Residue replacements in a nanobody against a TetR/AcrR family regulator

The target is a TetR/AcrR family transcriptional regulator C-terminal domain-containing protein from Streptomyces.

Target sequence: MAMIKSSGAVPGDRRVRRTRAALQSAVIDLVEERDVSQISVADVVDRADVNRSTFYAHYQDVNELVEDACTSMIDDMIGFVVALDPARANPSGPPEDPVDPDPVLTAFFEHLAEHAGLYRGLLGPTGSARVIEHVRLRTTAAAHSSAYLGATADTPPPDTADPSDLPHDVPAAFAAGALLGVASDWLQRGCPRTPLEMTVLTKPLLLALSAAAITPPAP

Starting nanobody, numbered sequentially along the chain: QVQLVESGGGLVQAGDSLRLACAASGIDFDNYLMGWFRQAPGKEREYIARIYGNFGFSYYADSVKGRYTISRDNAKNTAYLQMNSLKPEDTANYYCAAQDVEELLRGYSPPQYWGQGTQVTVSS

All structures and binding outcomes here are computed predictions, not measurements.

Design 1. The first replacement is Gly53 to Asn in the nanobody's CDR2 loop, where the glycine grazes target Asp76. Predicted affinity falls, and the starting nanobody remains the baseline. Asn53 finds no lasting partner, the binder shifts, and its neighboring Asn54 loses a backbone hydrogen bond to target Asp76. There may be little room here for a side chain.

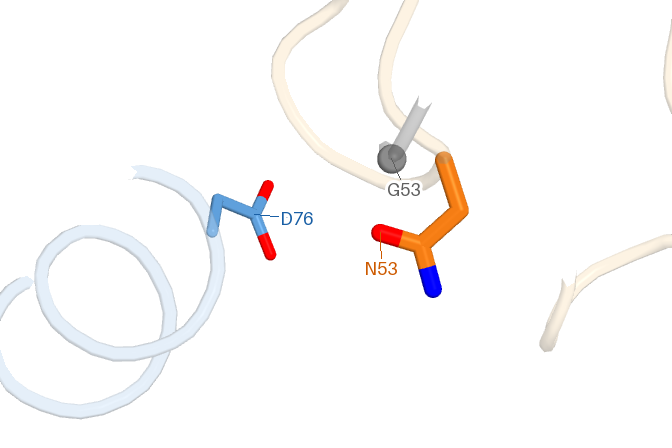
Gly53 to Asn beside target Asp76, with the old residue gray, the new one orange and target residues blue. Here and below, any dashes link polar atoms that lie close in one sampled model; only those that persist from model to model count as bonds in the text.

Design 2. Phe55 to Lys replaces a CDR2 ring that lies against target Gln24, Ile28, Ser72, Met73 and Asp76. The predicted loss is large, so Phe55 stays. No reliable binding arrangement emerges, plausibly because this partly nonpolar patch is a poor place to bury a charge.

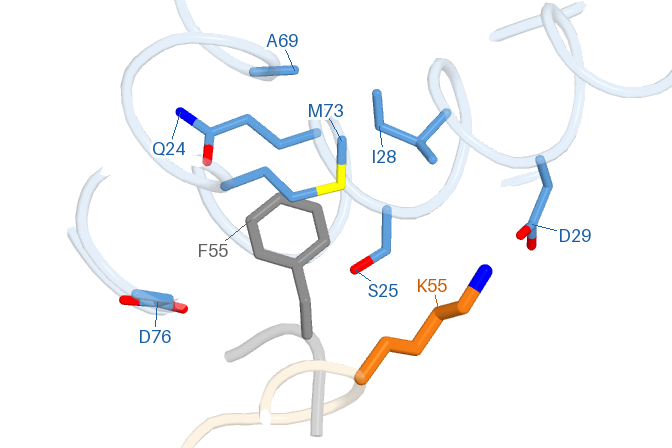
Phe55 to Lys, overlaid on the baseline pose, near target Gln24, Ile28, Met73 and Asp76.

Design 3. Ser58 to Ala in CDR2 accompanies Ser109 to Gly in CDR3. Ser58 brushes target Phe80, while Ser109 rests against target Asn90 and Pro91. The pair is predicted to be neutral and is not kept. Ala58 remains marginal, and Gly109 makes a backbone-to-backbone hydrogen bond with target Arg88, suggesting an even exchange of contacts.

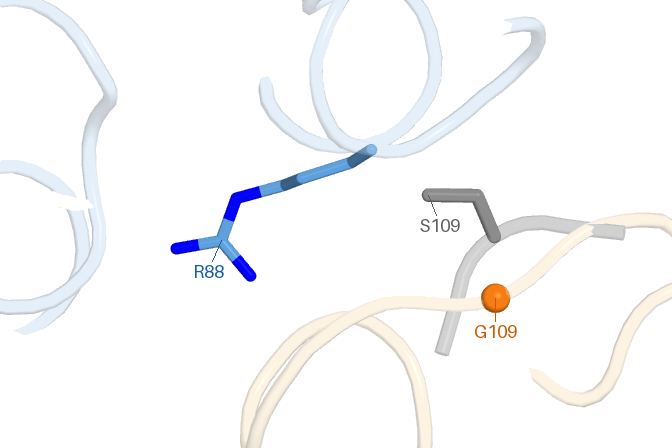
Ser109 to Gly near target Arg88, with the baseline overlaid on the new pose.

Design 4. Leu105 to Glu changes a CDR3 residue that touches target Val82 and hydrogen-bonds through its backbone to target Arg88. Predicted affinity rises, making this the baseline. The binder shifts, Glu105 forms a salt bridge with target Arg138, and binder Val101 settles against target Gly79. The new charge pair probably outweighs the lost leucine contacts.

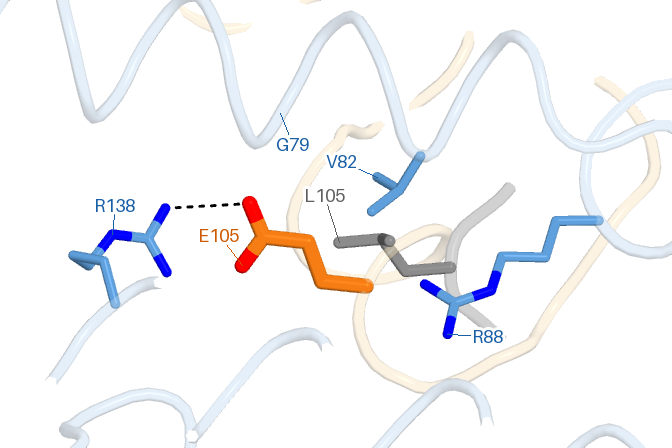
Leu105 to Glu among target Gly79, Val82, Arg88 and Arg138.

Design 5. Glu105 to Asp shortens the partner of target Arg138, while Tyr108 to Ile replaces a CDR3 ring skimming target Arg88. Predicted affinity decreases, and both are dropped. In a shifted pose, Ile108 meets target Ala87, Arg88 and Pro91, but Asp105 trades the salt bridge for a backbone hydrogen bond to target Arg88. Aspartate may be too short, though its effect is not isolated.

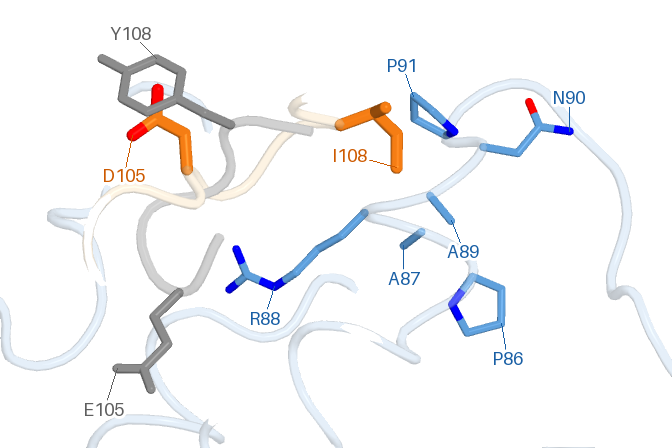
Glu105 to Asp and Tyr108 to Ile near target Ala87, Arg88 and Pro91, with the baseline overlaid on the new pose.

Design 6. Ser58 to Ala returns, now with Ser109 to Pro; the serines lightly touch target Phe80 and Arg88, respectively. The combination is predicted to be deleterious and is discarded. Ala58 keeps its faint contact, Pro109 has no steady partner, and the binder moves. Since Ala58 appeared tolerated in design 3, proline's constraint on the CDR3 backbone is the likelier cause.

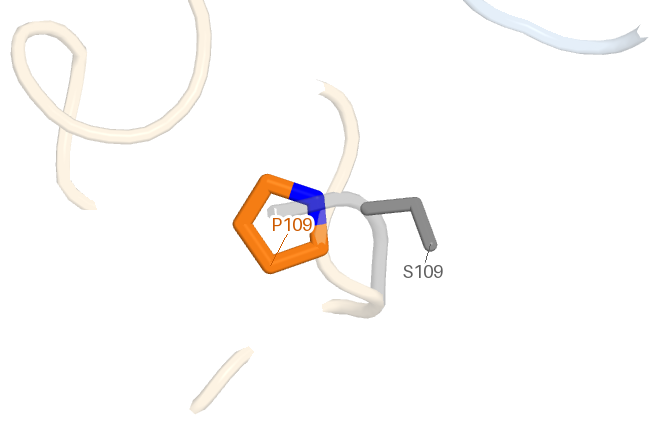
Ser109 to Pro, with the baseline overlaid on the new pose and no target residue near enough to show.

Design 7. Gln99 to Glu alters a CDR3 residue with no persistent target contact. Predicted affinity is essentially unchanged, and the baseline stands. Glu99 also lacks a partner, so its charge probably contributes little.

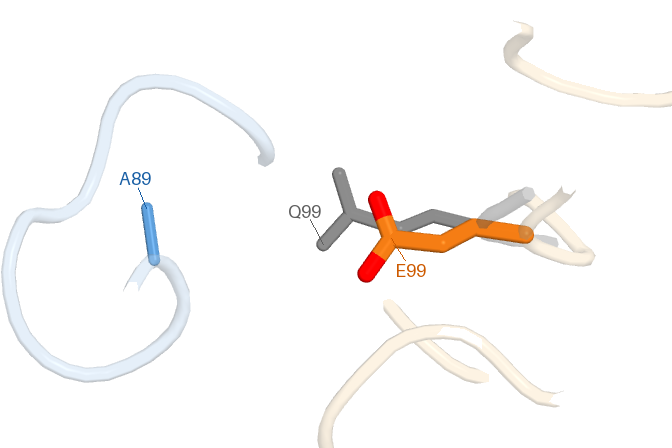
Gln99 to Glu, shown with target Ala89.

Design 8. Tyr52 to His exchanges a CDR2 ring resting on target Asp76, Gly79 and Phe80. The replacement is predicted to be tolerated, without a gain, and is not adopted. His52 touches the same residues, suggesting that a flat ring suffices without tyrosine's hydroxyl.

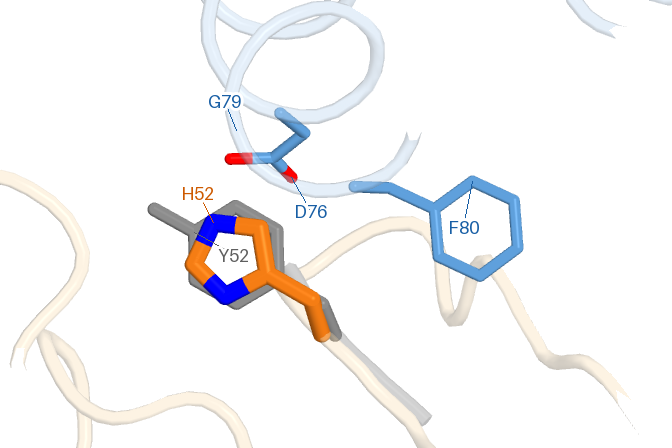
Tyr52 to His beside target Asp76, Gly79 and Phe80.

Design 9. Phe55 to Met puts a flexible nonpolar chain in place of the ring contacting target Gln24, Ile28, Ser72 and Met73. A predicted loss follows, and the baseline holds. Met55 reaches target Ser25, Ile28 and Met73 but gives up Gln24 and Ser72. The patch seems to favor a broad, rigid ring over nonpolar character alone.

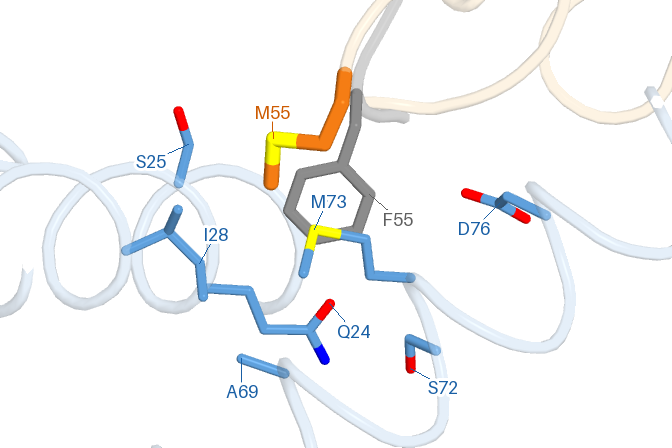
Phe55 to Met among target Gln24, Ser25, Ile28, Ser72 and Met73.

Design 10. Asn31 to Asp in CDR1 comes with Gly107 to Glu in CDR3; the old residues just reach target Arg17 and Leu149, respectively. Together they are predicted to be neutral, and neither is retained. Asp31 forms a salt bridge with target Arg17, while Glu107 grazes target Arg88. The binder shifts, however, losing the hydrogen bond from its Arg50 to the target's Ala83 backbone and the contact between its Tyr52 and target Gly79. These changes may cancel.

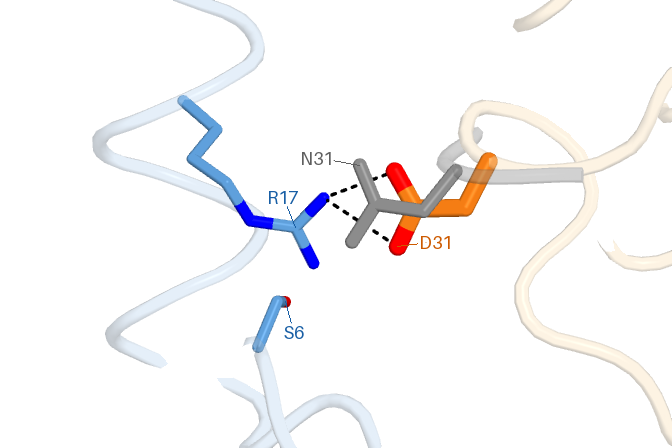
Asn31 to Asp near target Ser6 and Arg17.

Design 11. Phe57 to Leu is paired with Glu105 to Phe. Phe57, in CDR2, nestles against target Met73, Asp76, Met77, Phe80 and His111, while Glu105 pairs with target Arg138. Predicted affinity falls sharply, so the baseline is unchanged. Leu57 no longer reaches target Met73, and Phe105 leans on target Val82 with no salt bridge. Either loss, or both, could be responsible.

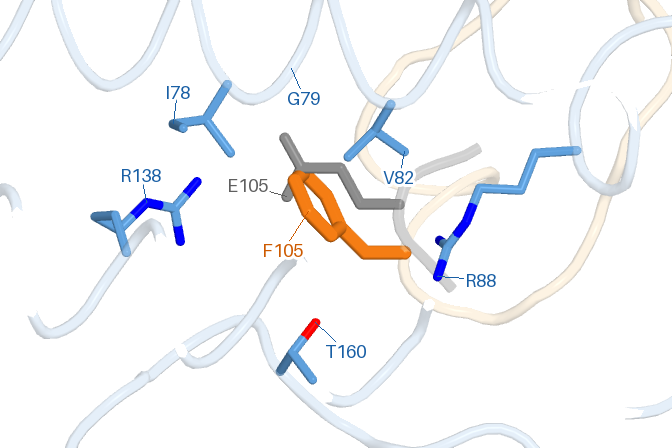
Glu105 to Phe near target Val82, Arg88 and Arg138.

Design 12. Tyr52 to Phe removes the hydroxyl from the ring on target Asp76, Gly79 and Phe80, while Leu104 to Val shortens a CDR3 side chain touching target Ala83 and Arg88. Predicted affinity increases, and both join the baseline. Phe52 retains target Asp76 and Phe80; Val104 contacts target Val82 and Ala83 and hydrogen-bonds through its backbone to target Arg88. A closer CDR3 fit may outweigh contacts lost by binder Asn54 and Arg106, but neither replacement can be credited alone.

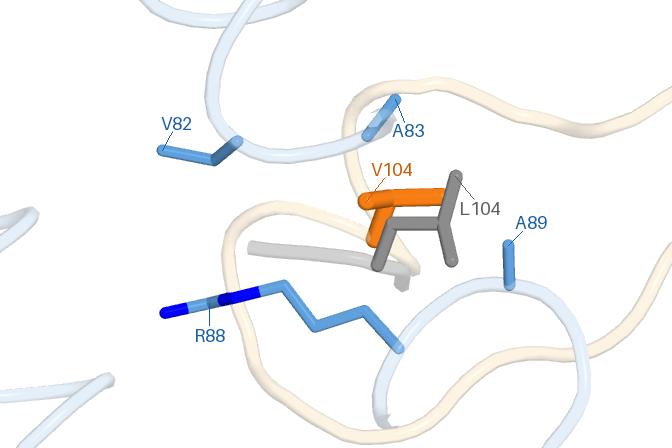
Leu104 to Val beside target Val82, Ala83, Arg88 and Ala89.

Design 13. Gly53 to Ile and Phe57 to Ile both alter CDR2, where the glycine skims target Asp76 and the ring contacts target Met73, Asp76, Met77, Phe80 and His111. The pair is predicted to be severely damaging and is set aside. Without a credible modeled pose, contacts cannot explain the result. Crowding at position 53 and loss of the ring are both plausible causes.

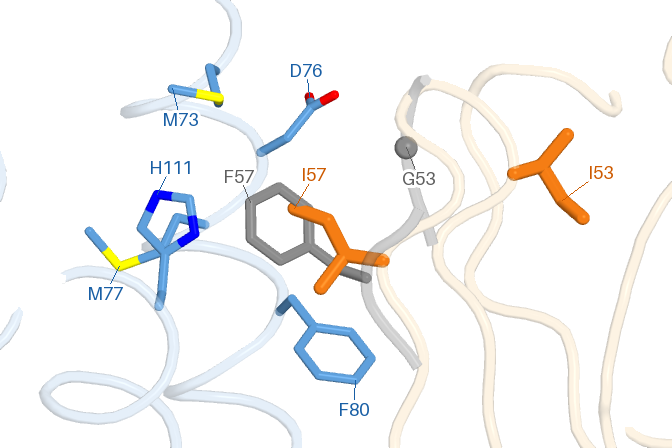
Gly53 to Ile and Phe57 to Ile, overlaid on the baseline pose, near target Met73, Asp76, Met77, Phe80 and His111.

Design 14. Glu102 to Asp and Val104 to Ile both alter CDR3. Glu102 forms a salt bridge with target Lys5, and Val104 engages target Val82, Ala83 and Arg88. The outcome is a predicted loss, so neither carries forward. Ile104 preserves valine's contacts, whereas Asp102 has no stable partner, pointing to the shorter acid as the likelier cause.

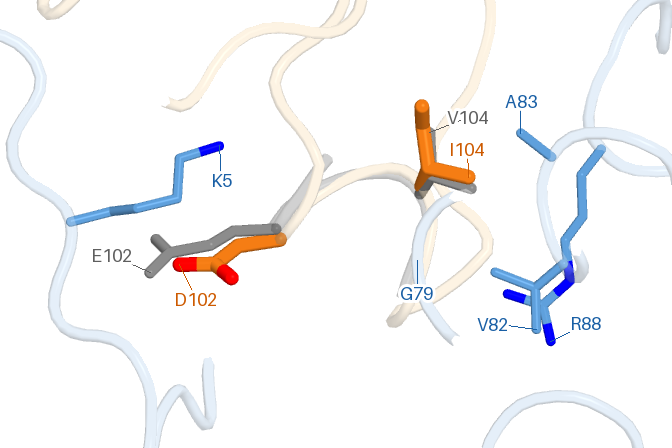
Glu102 to Asp and Val104 to Ile near target Lys5, Val82, Ala83 and Arg88.

The best overall is design 12, carrying Tyr52 to Phe, Leu104 to Val and Leu105 to Glu. Its predicted gain over the start is large, and its interface is modeled with moderate confidence.

Final sequence: QVQLVESGGGLVQAGDSLRLACAASGIDFDNYLMGWFRQAPGKEREYIARIFGNFGFSYYADSVKGRYTISRDNAKNTAYLQMNSLKPEDTANYYCAAQDVEEVERGYSPPQYWGQGTQVTVSS

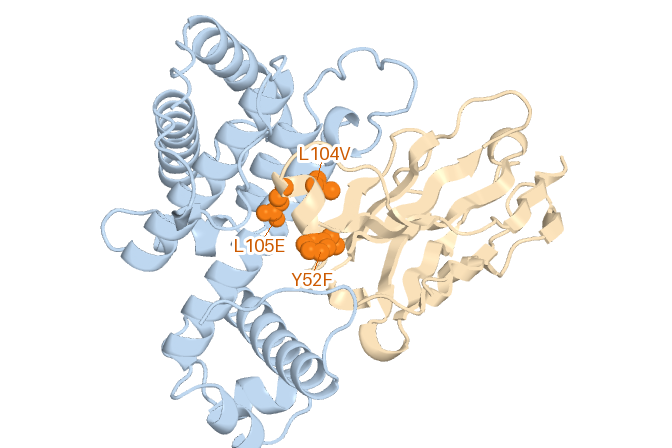
The final complex, with the target pale blue, the binder pale orange and the replaced side chains as orange spheres.

Against this target, the predictions favor an aromatic CDR2: Phe55 against target Ile28 and Met73, Phe57 against target Met73, Met77 and Phe80, and a ring at the more permissive position 52. In CDR3 they favor long acidic side chains, with Glu105 reaching target Arg138 and Glu102 reaching target Lys5, alongside a nonpolar residue such as Val104 on target Val82 and Ala83. Binder Asp28 and Asp30 pair with target Arg14, Arg17 and Arg18, though neither is varied here.

The predictions disfavor giving up binder Gly53 or the ring of Phe55. Less certainly, because the evidence comes from paired replacements, they also disfavor removing the binder's Phe57 ring, shortening its Glu102 or Glu105, or placing proline at position 109.